Designing a nanobody against phosphopantetheine adenylyltransferase

A pocket lined with basic side chains and exposed backbone groups poses a chemical problem: a binder that displaces its water must replace the lost hydrogen bonds while fitting the nonpolar surfaces nearby. Here the pocket belongs to bacterial phosphopantetheine adenylyltransferase, an enzyme of coenzyme A biosynthesis.

Target sequence: MKNIAVYPGSFDPFTNGHLDIIRRAHPLFEEIIIAVAINSKKSSLFSPEERVEMIGKVFKGWDKIKIDTFEGLTVDYCKEKNSRVILRGLRAVTDFDYEYAISLMNKKLAPEIETYFLMADNEYSFVSSTIVKEVARHGRAVSNQVPDIVGDALTKKFSV

Starting nanobody: QVQLVESGGGLVQAGGSLRLSCAASGATSRLGVMTWFRQAPGKEREFVAAVNALGDGATYLPSVKGRFTISRDNAKNTVYLQMSSLKPEDTAVYYCGGLYPSGYNAFEGELYWGQGTQVTVSS

The two are predicted to dock like this:
């Protein structure tokens, strides 16, 4: 059985925190699917297509990385892709209560699918897509929080 | 739902000090990163400082580094901004922000804002 992990997220935008988790997971799995969630109830800064394109550029030249979109339940997407692993990252103990609740719900829905937690480096303990967007909206640099390609996209999005 | 209430603003002479407080209430056990932004009259809102969930690491706008200190007391669900060596340029409404986890992974969430507290630095 191929060891495939699914890393779900909105990735609006993709950050160095997300990248750190993928770096840590990369040697552990035969394939990692970065699964961009489509949420019709929330407006997003970047379209799903823009997010997929940016992430593709970040991982240009990497093996074992696939980028896809999905709607609906993460566990259903995992079944469709023959993945038994949902990958999640933790920054701090305050993340754990939320992440644990999500993992219990997913386990109830699909007992064959496991959640793997990886701890982000403390260097990324401040990183949030939401703060990144707020800083960029007001014309400030977001250095060290996002990959360069994402930083360029943020600048372009708010300079029109 | 989470509510944030800032206090401690006021009028102070240049070179003076103020301590801002931000009290969080509601479902606060999951509040992670806490932040201060400010908005001067006629200017864009700008980042001032952020503190990680444990309170053991912080980052600052370069122009305030060394003058401002962000800290948190997780037992009281309160974040502080100690401001010293204040300059007229620090005059702004200061907003507390808190990240509440939501969505599909830890680096995503909802940012809740307080109402703001006015700081006025006279020369």
């Amino acid at each position: 059985m191929k060891n495939i992990a699914v890393y779900p997220g909105s990735f609006d935008p993709f950050t160095n925190g997300h990248l750190d988790i993928i770096r840590r997971a990369h040697p552990l799995f035969e394939e990692i699917i970065i699964a961009v969630a489509i949420n019709s109830k929330k407006s997003s800064l970047f379209s799903p297509e823009e997010r997929v394109e940016m992430i593709g550029k970040v991982f240009k030249g990497w093996d074992k990385i696939k980028i896809d979109t999905f709607e609906g339940l993460t566990v259903d997407y995992c079944k469709e892709k023959n993945s038994r692993v949902i990958l999640r990252g933790l920054r701090a103990v305050t993340d754990f209560d939320y992440e644990y609740a999500i993992s219990l719900m997913n386990k109830k829905l699909a007992p064959e699918i496991e959640t793997y937690f990886l701890m982000a480096d403390n260097e990324y303990s401040f990183v949030s897509s939401t703060i990144v967007k707020e800083v960029a909206r007001h014309g400030r640099a977001v250095s060290n929080q996002v990959p360069d390609i994402v930083g360029d996209a943020l600048t372009k999005k708010f300079s029109v | 739902q989470v509510q944030l209430v800032e206090s401690g603003g006021g009028l102070v002479q240049a070179g003076g000090s103020l301590r801002l407080s931000c009290a969080a209430s509601g479902a606060t056990s999951r509040l992670g990163v806490m932040t201060w932004f400010r908005q001067a009259p006629g200017k864009e809102r700008e980042f001032v400082a952020a503190v990680n969930a444990l309170g053991d690491g912080a980052t600052y706008l370069p122009s305030v580094k060394g003058r401002f200190t962000i800290s948190r007391d997780n037992a009281k669900n309160t974040v502080y901004l100690q401001m010293s060596s204040l300059k007229p340029e620090d005059t702004a409404v200061y907003y507390c922000g808190g990240l509440y986890p939501s969505g599909y992974n830890a680096f995503e969430g909802e940012l809740y804002w307080g109402q703001g507290t006015q700081v006025t630095v006279s020369s």

Every structure and outcome here is computed rather than measured. Numbering runs sequentially along each chain, not by an antibody scheme.

At the start, the binder's third complementarity-determining loop, CDR3, reaches among target Pro8, His18, Arg88 and Arg91. CDR1 and CDR2 meet target Phe126, while the framework rests against target Glu134, Val135 and His138. Each candidate is made from the running best and compared with it.

Candidate 1. G103I, in CDR3, leaves predicted binding about the same and is not kept. The glycine backbone hydrogen-bonds to target Tyr98, whereas the isoleucine backbone bonds to target Arg88, and binder Pro101 takes over the bond to Tyr98. Other contacts come and go, so gains and losses may cancel.

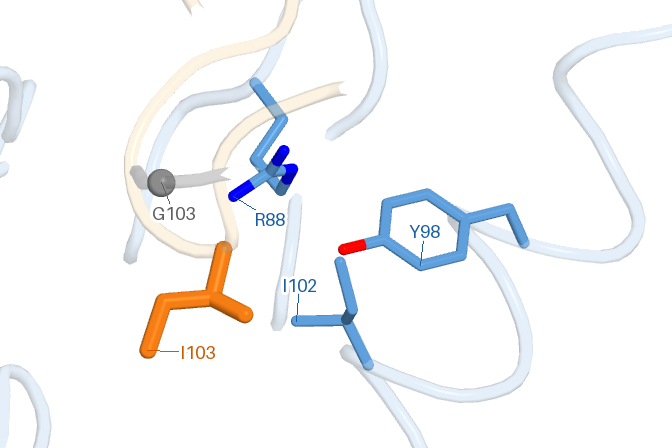
G103I with target Arg88, Tyr98 and Ile102; close-ups show the old side chain in gray, the new one in orange and target residues in blue. Dashes in these pictures mark polar contacts in a single prediction; the description keeps to bonds found in a majority of the models.

Candidate 2. N105Y, also in CDR3, scores far below the running best and is dropped. Binder Asn105 hydrogen-bonds to target His18 and the backbone of target Pro8. With tyrosine, the nanobody cannot be placed reliably. A large ring probably cannot reproduce the bonds of a compact amide in this space.

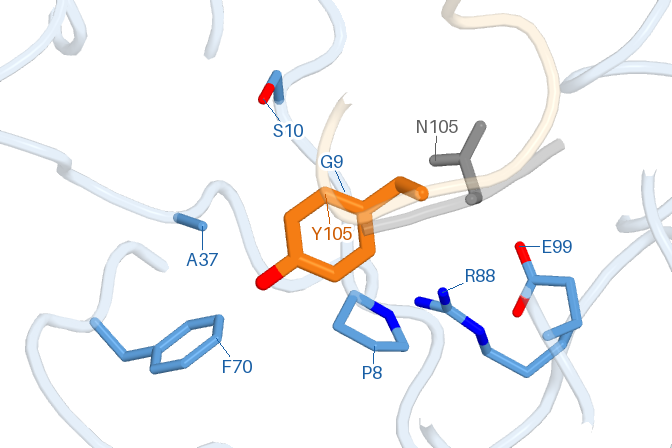
N105Y among target Pro8, Gly9, Phe70 and Arg88.

Candidate 3. T59D, in CDR2, is computed to be roughly neutral, so threonine stays. Both side chains lie against target Phe126, and aspartate adds a hydrogen bond to target Gln145. That bond may only repay the cost of taking water from a carboxylate.

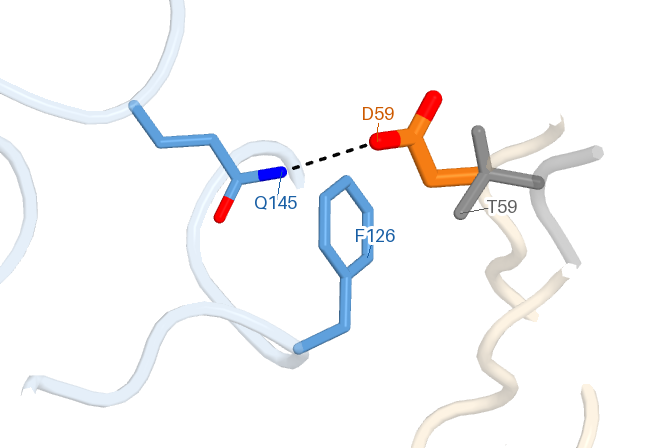
T59D beside target Phe126 and Gln145.

Candidate 4. G32N, in CDR1, scores about level with the running best and is not adopted. Glycine only grazes target Thr94, while asparagine reaches target Asp95 with a hydrogen bond. This neutral polar contact apparently offers little advantage over bonding to water.

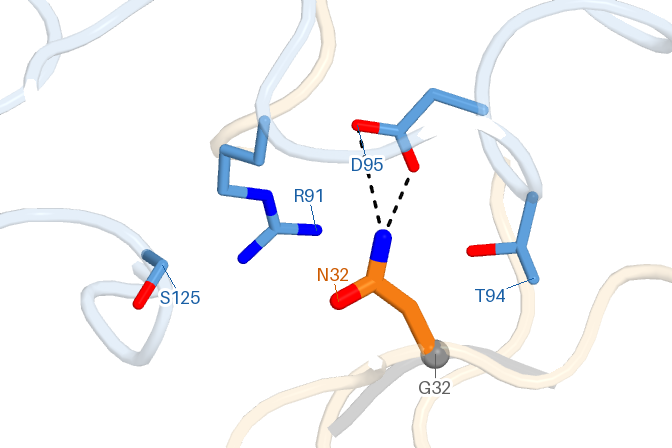
G32N near target Arg91, Thr94 and Asp95.

Candidate 5. With V51N, in CDR2, predicted binding is weaker, and valine is retained. Either residue makes only glancing contact with target Phe126, and binder Arg30 gains a contact with target Thr94, so the interface does not explain the loss. Valine may help support the nanobody's own fold.

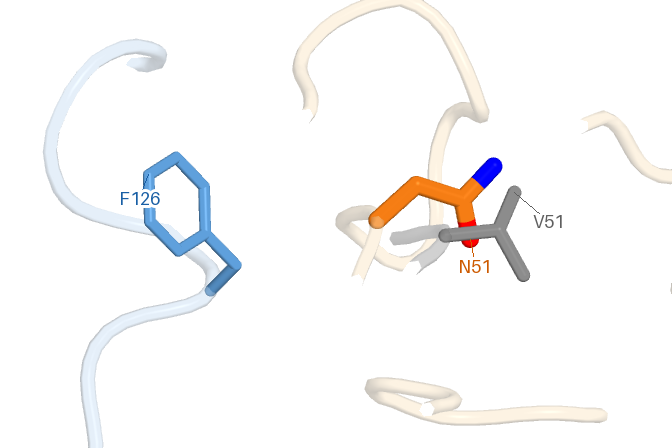
V51N and target Phe126.

Candidate 6. R30N and T35K, both in CDR1, are computed to be strongly unfavorable together and are discarded. Binder Arg30 lies against target Asp97 and Tyr98, while binder Thr35 has no consistent partner. The candidate yields no dependable model of the complex. Losing arginine's reach or crowding in a charged lysine could each be responsible.

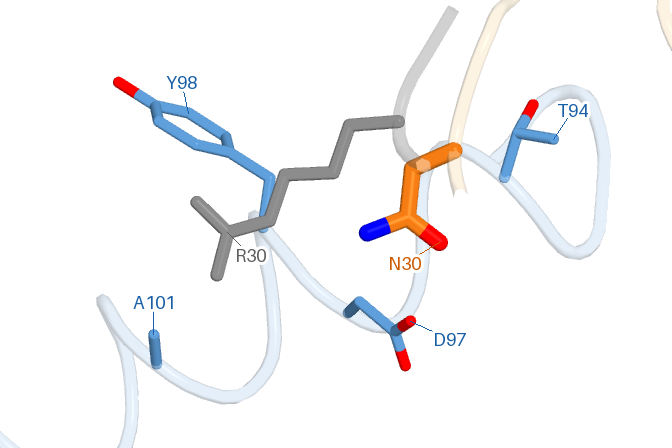
R30N, overlaid on the earlier design's pose, with target Thr94, Asp97 and Tyr98.

Candidate 7. G109D and L111D, in CDR3, make predicted binding far weaker, and neither is kept. Both original residues engage target Thr130, glycine through a backbone hydrogen bond and leucine through packing. With the aspartates, the binding geometry becomes uncertain. Repulsion from target Glu134, lost nonpolar contact and lost glycine flexibility are all plausible causes that this pair cannot separate.

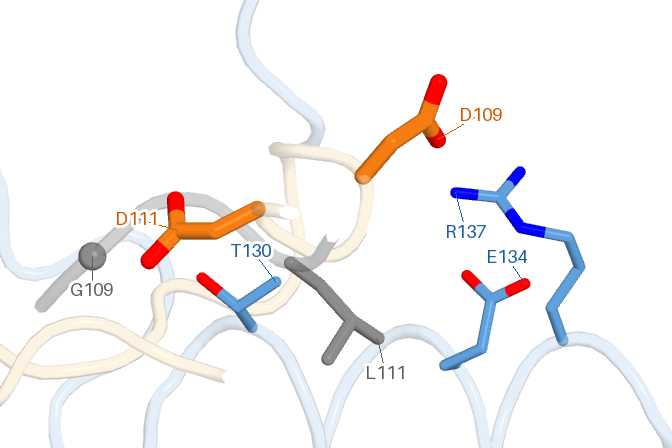
G109D and L111D, overlaid on the earlier design's pose, with target Thr130, Glu134 and Arg137.

Candidate 8. Y104S, in CDR3, scores above the running best and replaces it. Tyrosine contacts target Pro8, Gly9, Ala37 and Phe70. Serine gives up that packing but keeps the backbone hydrogen bond to target Arg88. Meanwhile, binder Asn105 gains a hydrogen bond to target Tyr7, and binder Glu108 settles against target His18. The smaller residue may let its neighbors seat better.

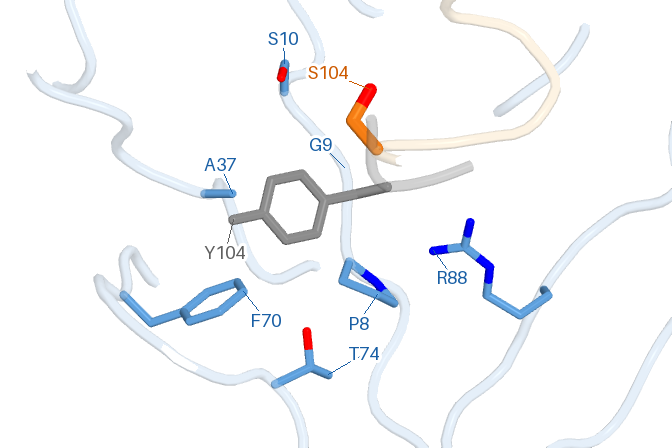
Y104S among target Pro8, Gly9, Ala37, Phe70 and Arg88.

Candidate 9. E108L, in CDR3, is computed to be highly unfavorable and is rejected. The glutamate hydrogen-bonds to target His18 and the backbone of target Ser10 and Phe11, a setting well suited to an anion. Leucine's side chain can accept no hydrogen bonds, which probably explains why no trustworthy binding arrangement emerges.

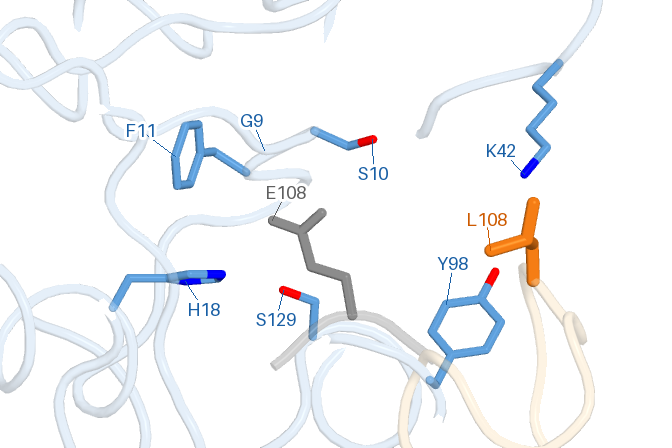
E108L, overlaid on the earlier design's pose, with target Ser10, Phe11 and His18.

Candidate 10. P101I, in CDR3, scores below the running best, so proline remains. Its ring rests on target Tyr98, whereas isoleucine merely brushes target Arg91 and Asp95. Other binder residues also lose contacts with target Ser125, Ile131 and Arg140, suggesting that proline's rigidity helps position more than its own side chain.

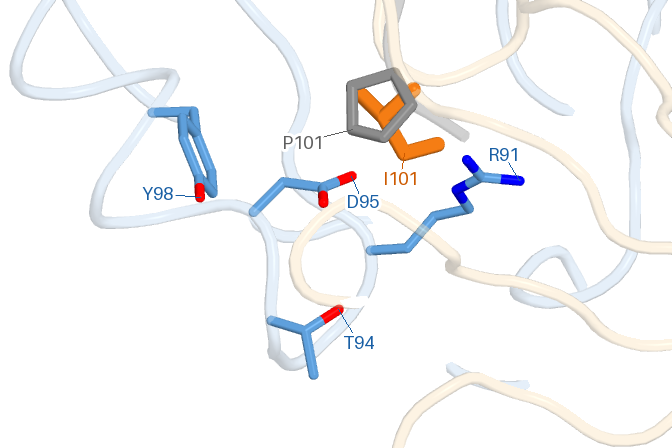
P101I beside target Arg91, Asp95 and Tyr98.

Candidate 11. With A53G in CDR2 and L99E in CDR3, predicted binding is stronger, and both join Y104S in the running best. Binder position 53 stays at the fringe, near target Thr94. At binder position 99, leucine's packing against target Ser128, Thr130 and Ile131 gives way to a salt bridge with target Arg91 and a hydrogen bond to Ser128. Binder Phe47 and Leu111 now cover Ile131, although some outlying contacts disappear. The charge pair is an appealing explanation, but neither change is tested alone.

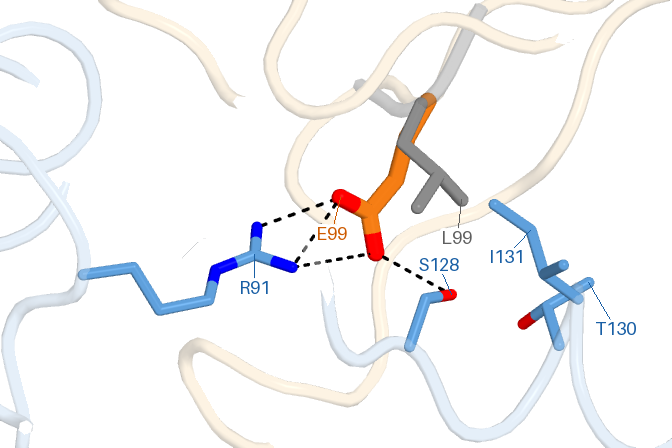
L99E with target Arg91, Ser128, Thr130 and Ile131.

Candidate 12. E108D, in CDR3, is computed to be unfavorable and is not carried forward. Aspartate keeps the charge and the hydrogen bonds to target Ser10 and His18, and adds one to target Ser129. However, it loses the bond to the target Phe11 backbone and the packing against target Gly9 and His18. Together with the leucine result, this suggests that both the carboxylate and its reach matter.

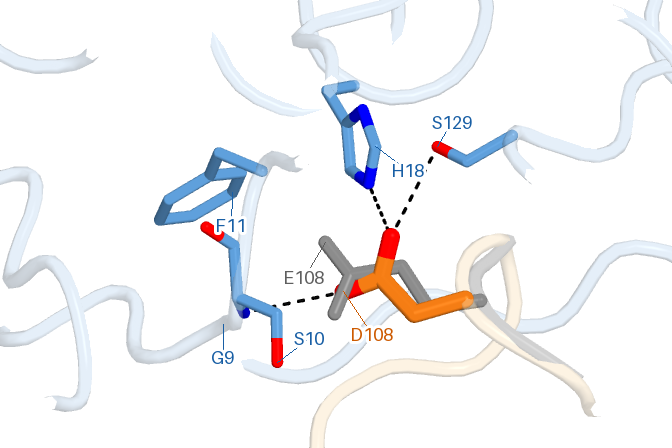
E108D among target Ser10, Phe11, His18 and Ser129.

Candidate 13. R30K in CDR1 and A106I in CDR3 leave predicted binding essentially unchanged, and the running best stands. Lysine loses arginine's salt bridge to target Asp97 and finds no lasting partner. Isoleucine keeps alanine's backbone bond to target Arg91 and adds packing against target Gly89, Arg91, Asp95 and Glu99. The two effects may offset each other, or both may be small.

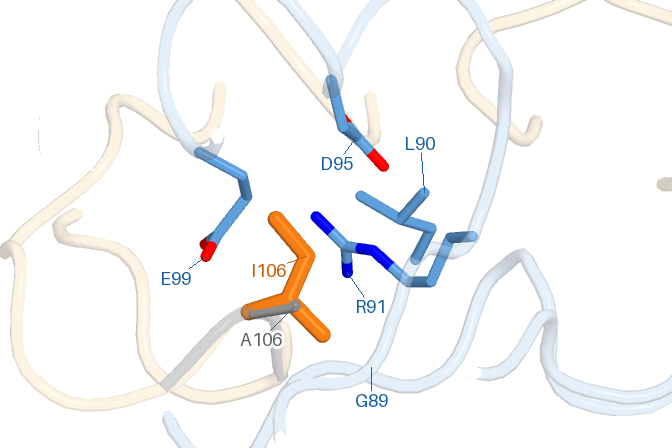
A106I with target Gly89, Arg91, Asp95 and Glu99.

Candidate 14. S104P and A106P, in CDR3, together score below the running best and are set aside. The backbone bonds from these positions to target Arg88 and Arg91 survive, and the prolines add contacts with target Gly9, Ala37, Gly89 and Glu99. Binder Gly103, however, loses its backbone bond to Arg88. Two closely spaced prolines may constrain the loop more than the extra packing is worth.

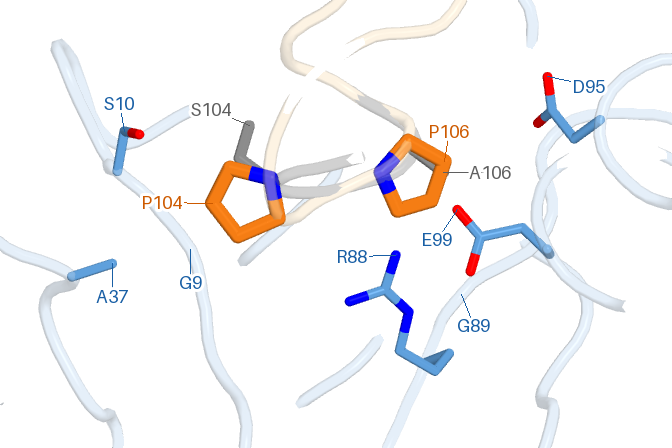
S104P and A106P near target Gly9, Ala37, Arg88, Gly89 and Glu99.

Candidate 15. G32R, in CDR1, is computed to be favorable and enters the running best. Where glycine has no stable contact, arginine lies along target Thr94 and Asp95, hydrogen-bonding to the backbone of the first and forming a salt bridge with the second. Binder Arg30 also regains target Tyr98. Since asparagine here brings no gain, albeit in an earlier design, length and positive charge probably make the difference.

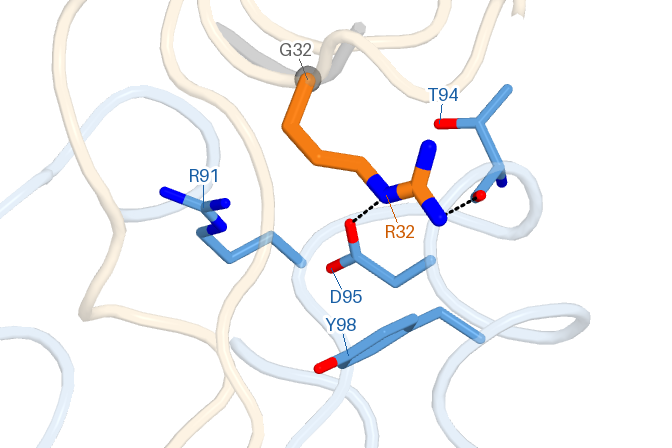
G32R beside target Thr94, Asp95 and Tyr98.

The overall best design carries G32R, A53G, L99E and Y104S. It scores far above the starting nanobody, and its interface is predicted with confidence.

Final sequence: QVQLVESGGGLVQAGGSLRLSCAASGATSRLRVMTWFRQAPGKEREFVAAVNGLGDGATYLPSVKGRFTISRDNAKNTVYLQMSSLKPEDTAVYYCGGEYPSGSNAFEGELYWGQGTQVTVSS

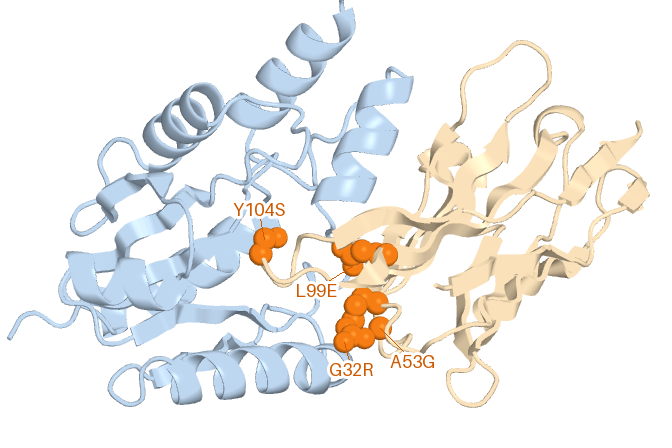
The whole final complex, with the target in pale blue, the binder in pale orange and side chains that differ from the start as orange spheres.

Against this target, the predictions favor a CDR3 that matches the pocket's polar groups closely. They prefer a compact amide at binder position 105, facing target Tyr7, Pro8 and His18, and a full-length glutamate at binder position 108, reaching the backbone of target Ser10 and Phe11. Alongside these, they favor a small serine at binder position 104 and proline at 101, against target Tyr98.

They also favor complementary charges: binder Arg32 against target Asp95 and, with the credit possibly shared by A53G, binder Glu99 against target Arg91. Binder Phe107 sits against target Ile21 and Val127, and framework Phe37, Phe47 and Trp113 cover the target helix bearing Ile131, Glu134 and Val135, although no candidate tests these aromatic residues.

The predictions argue against tyrosine at binder position 105, a shorter or nonpolar residue at 108, isoleucine at 101 and asparagine at 51. They likewise disfavor paired aspartates at 109 and 111, paired prolines at 104 and 106, and R30N with T35K. Added contacts alone do not reliably strengthen predicted binding; the size, reach and charge of each side chain need to suit its place.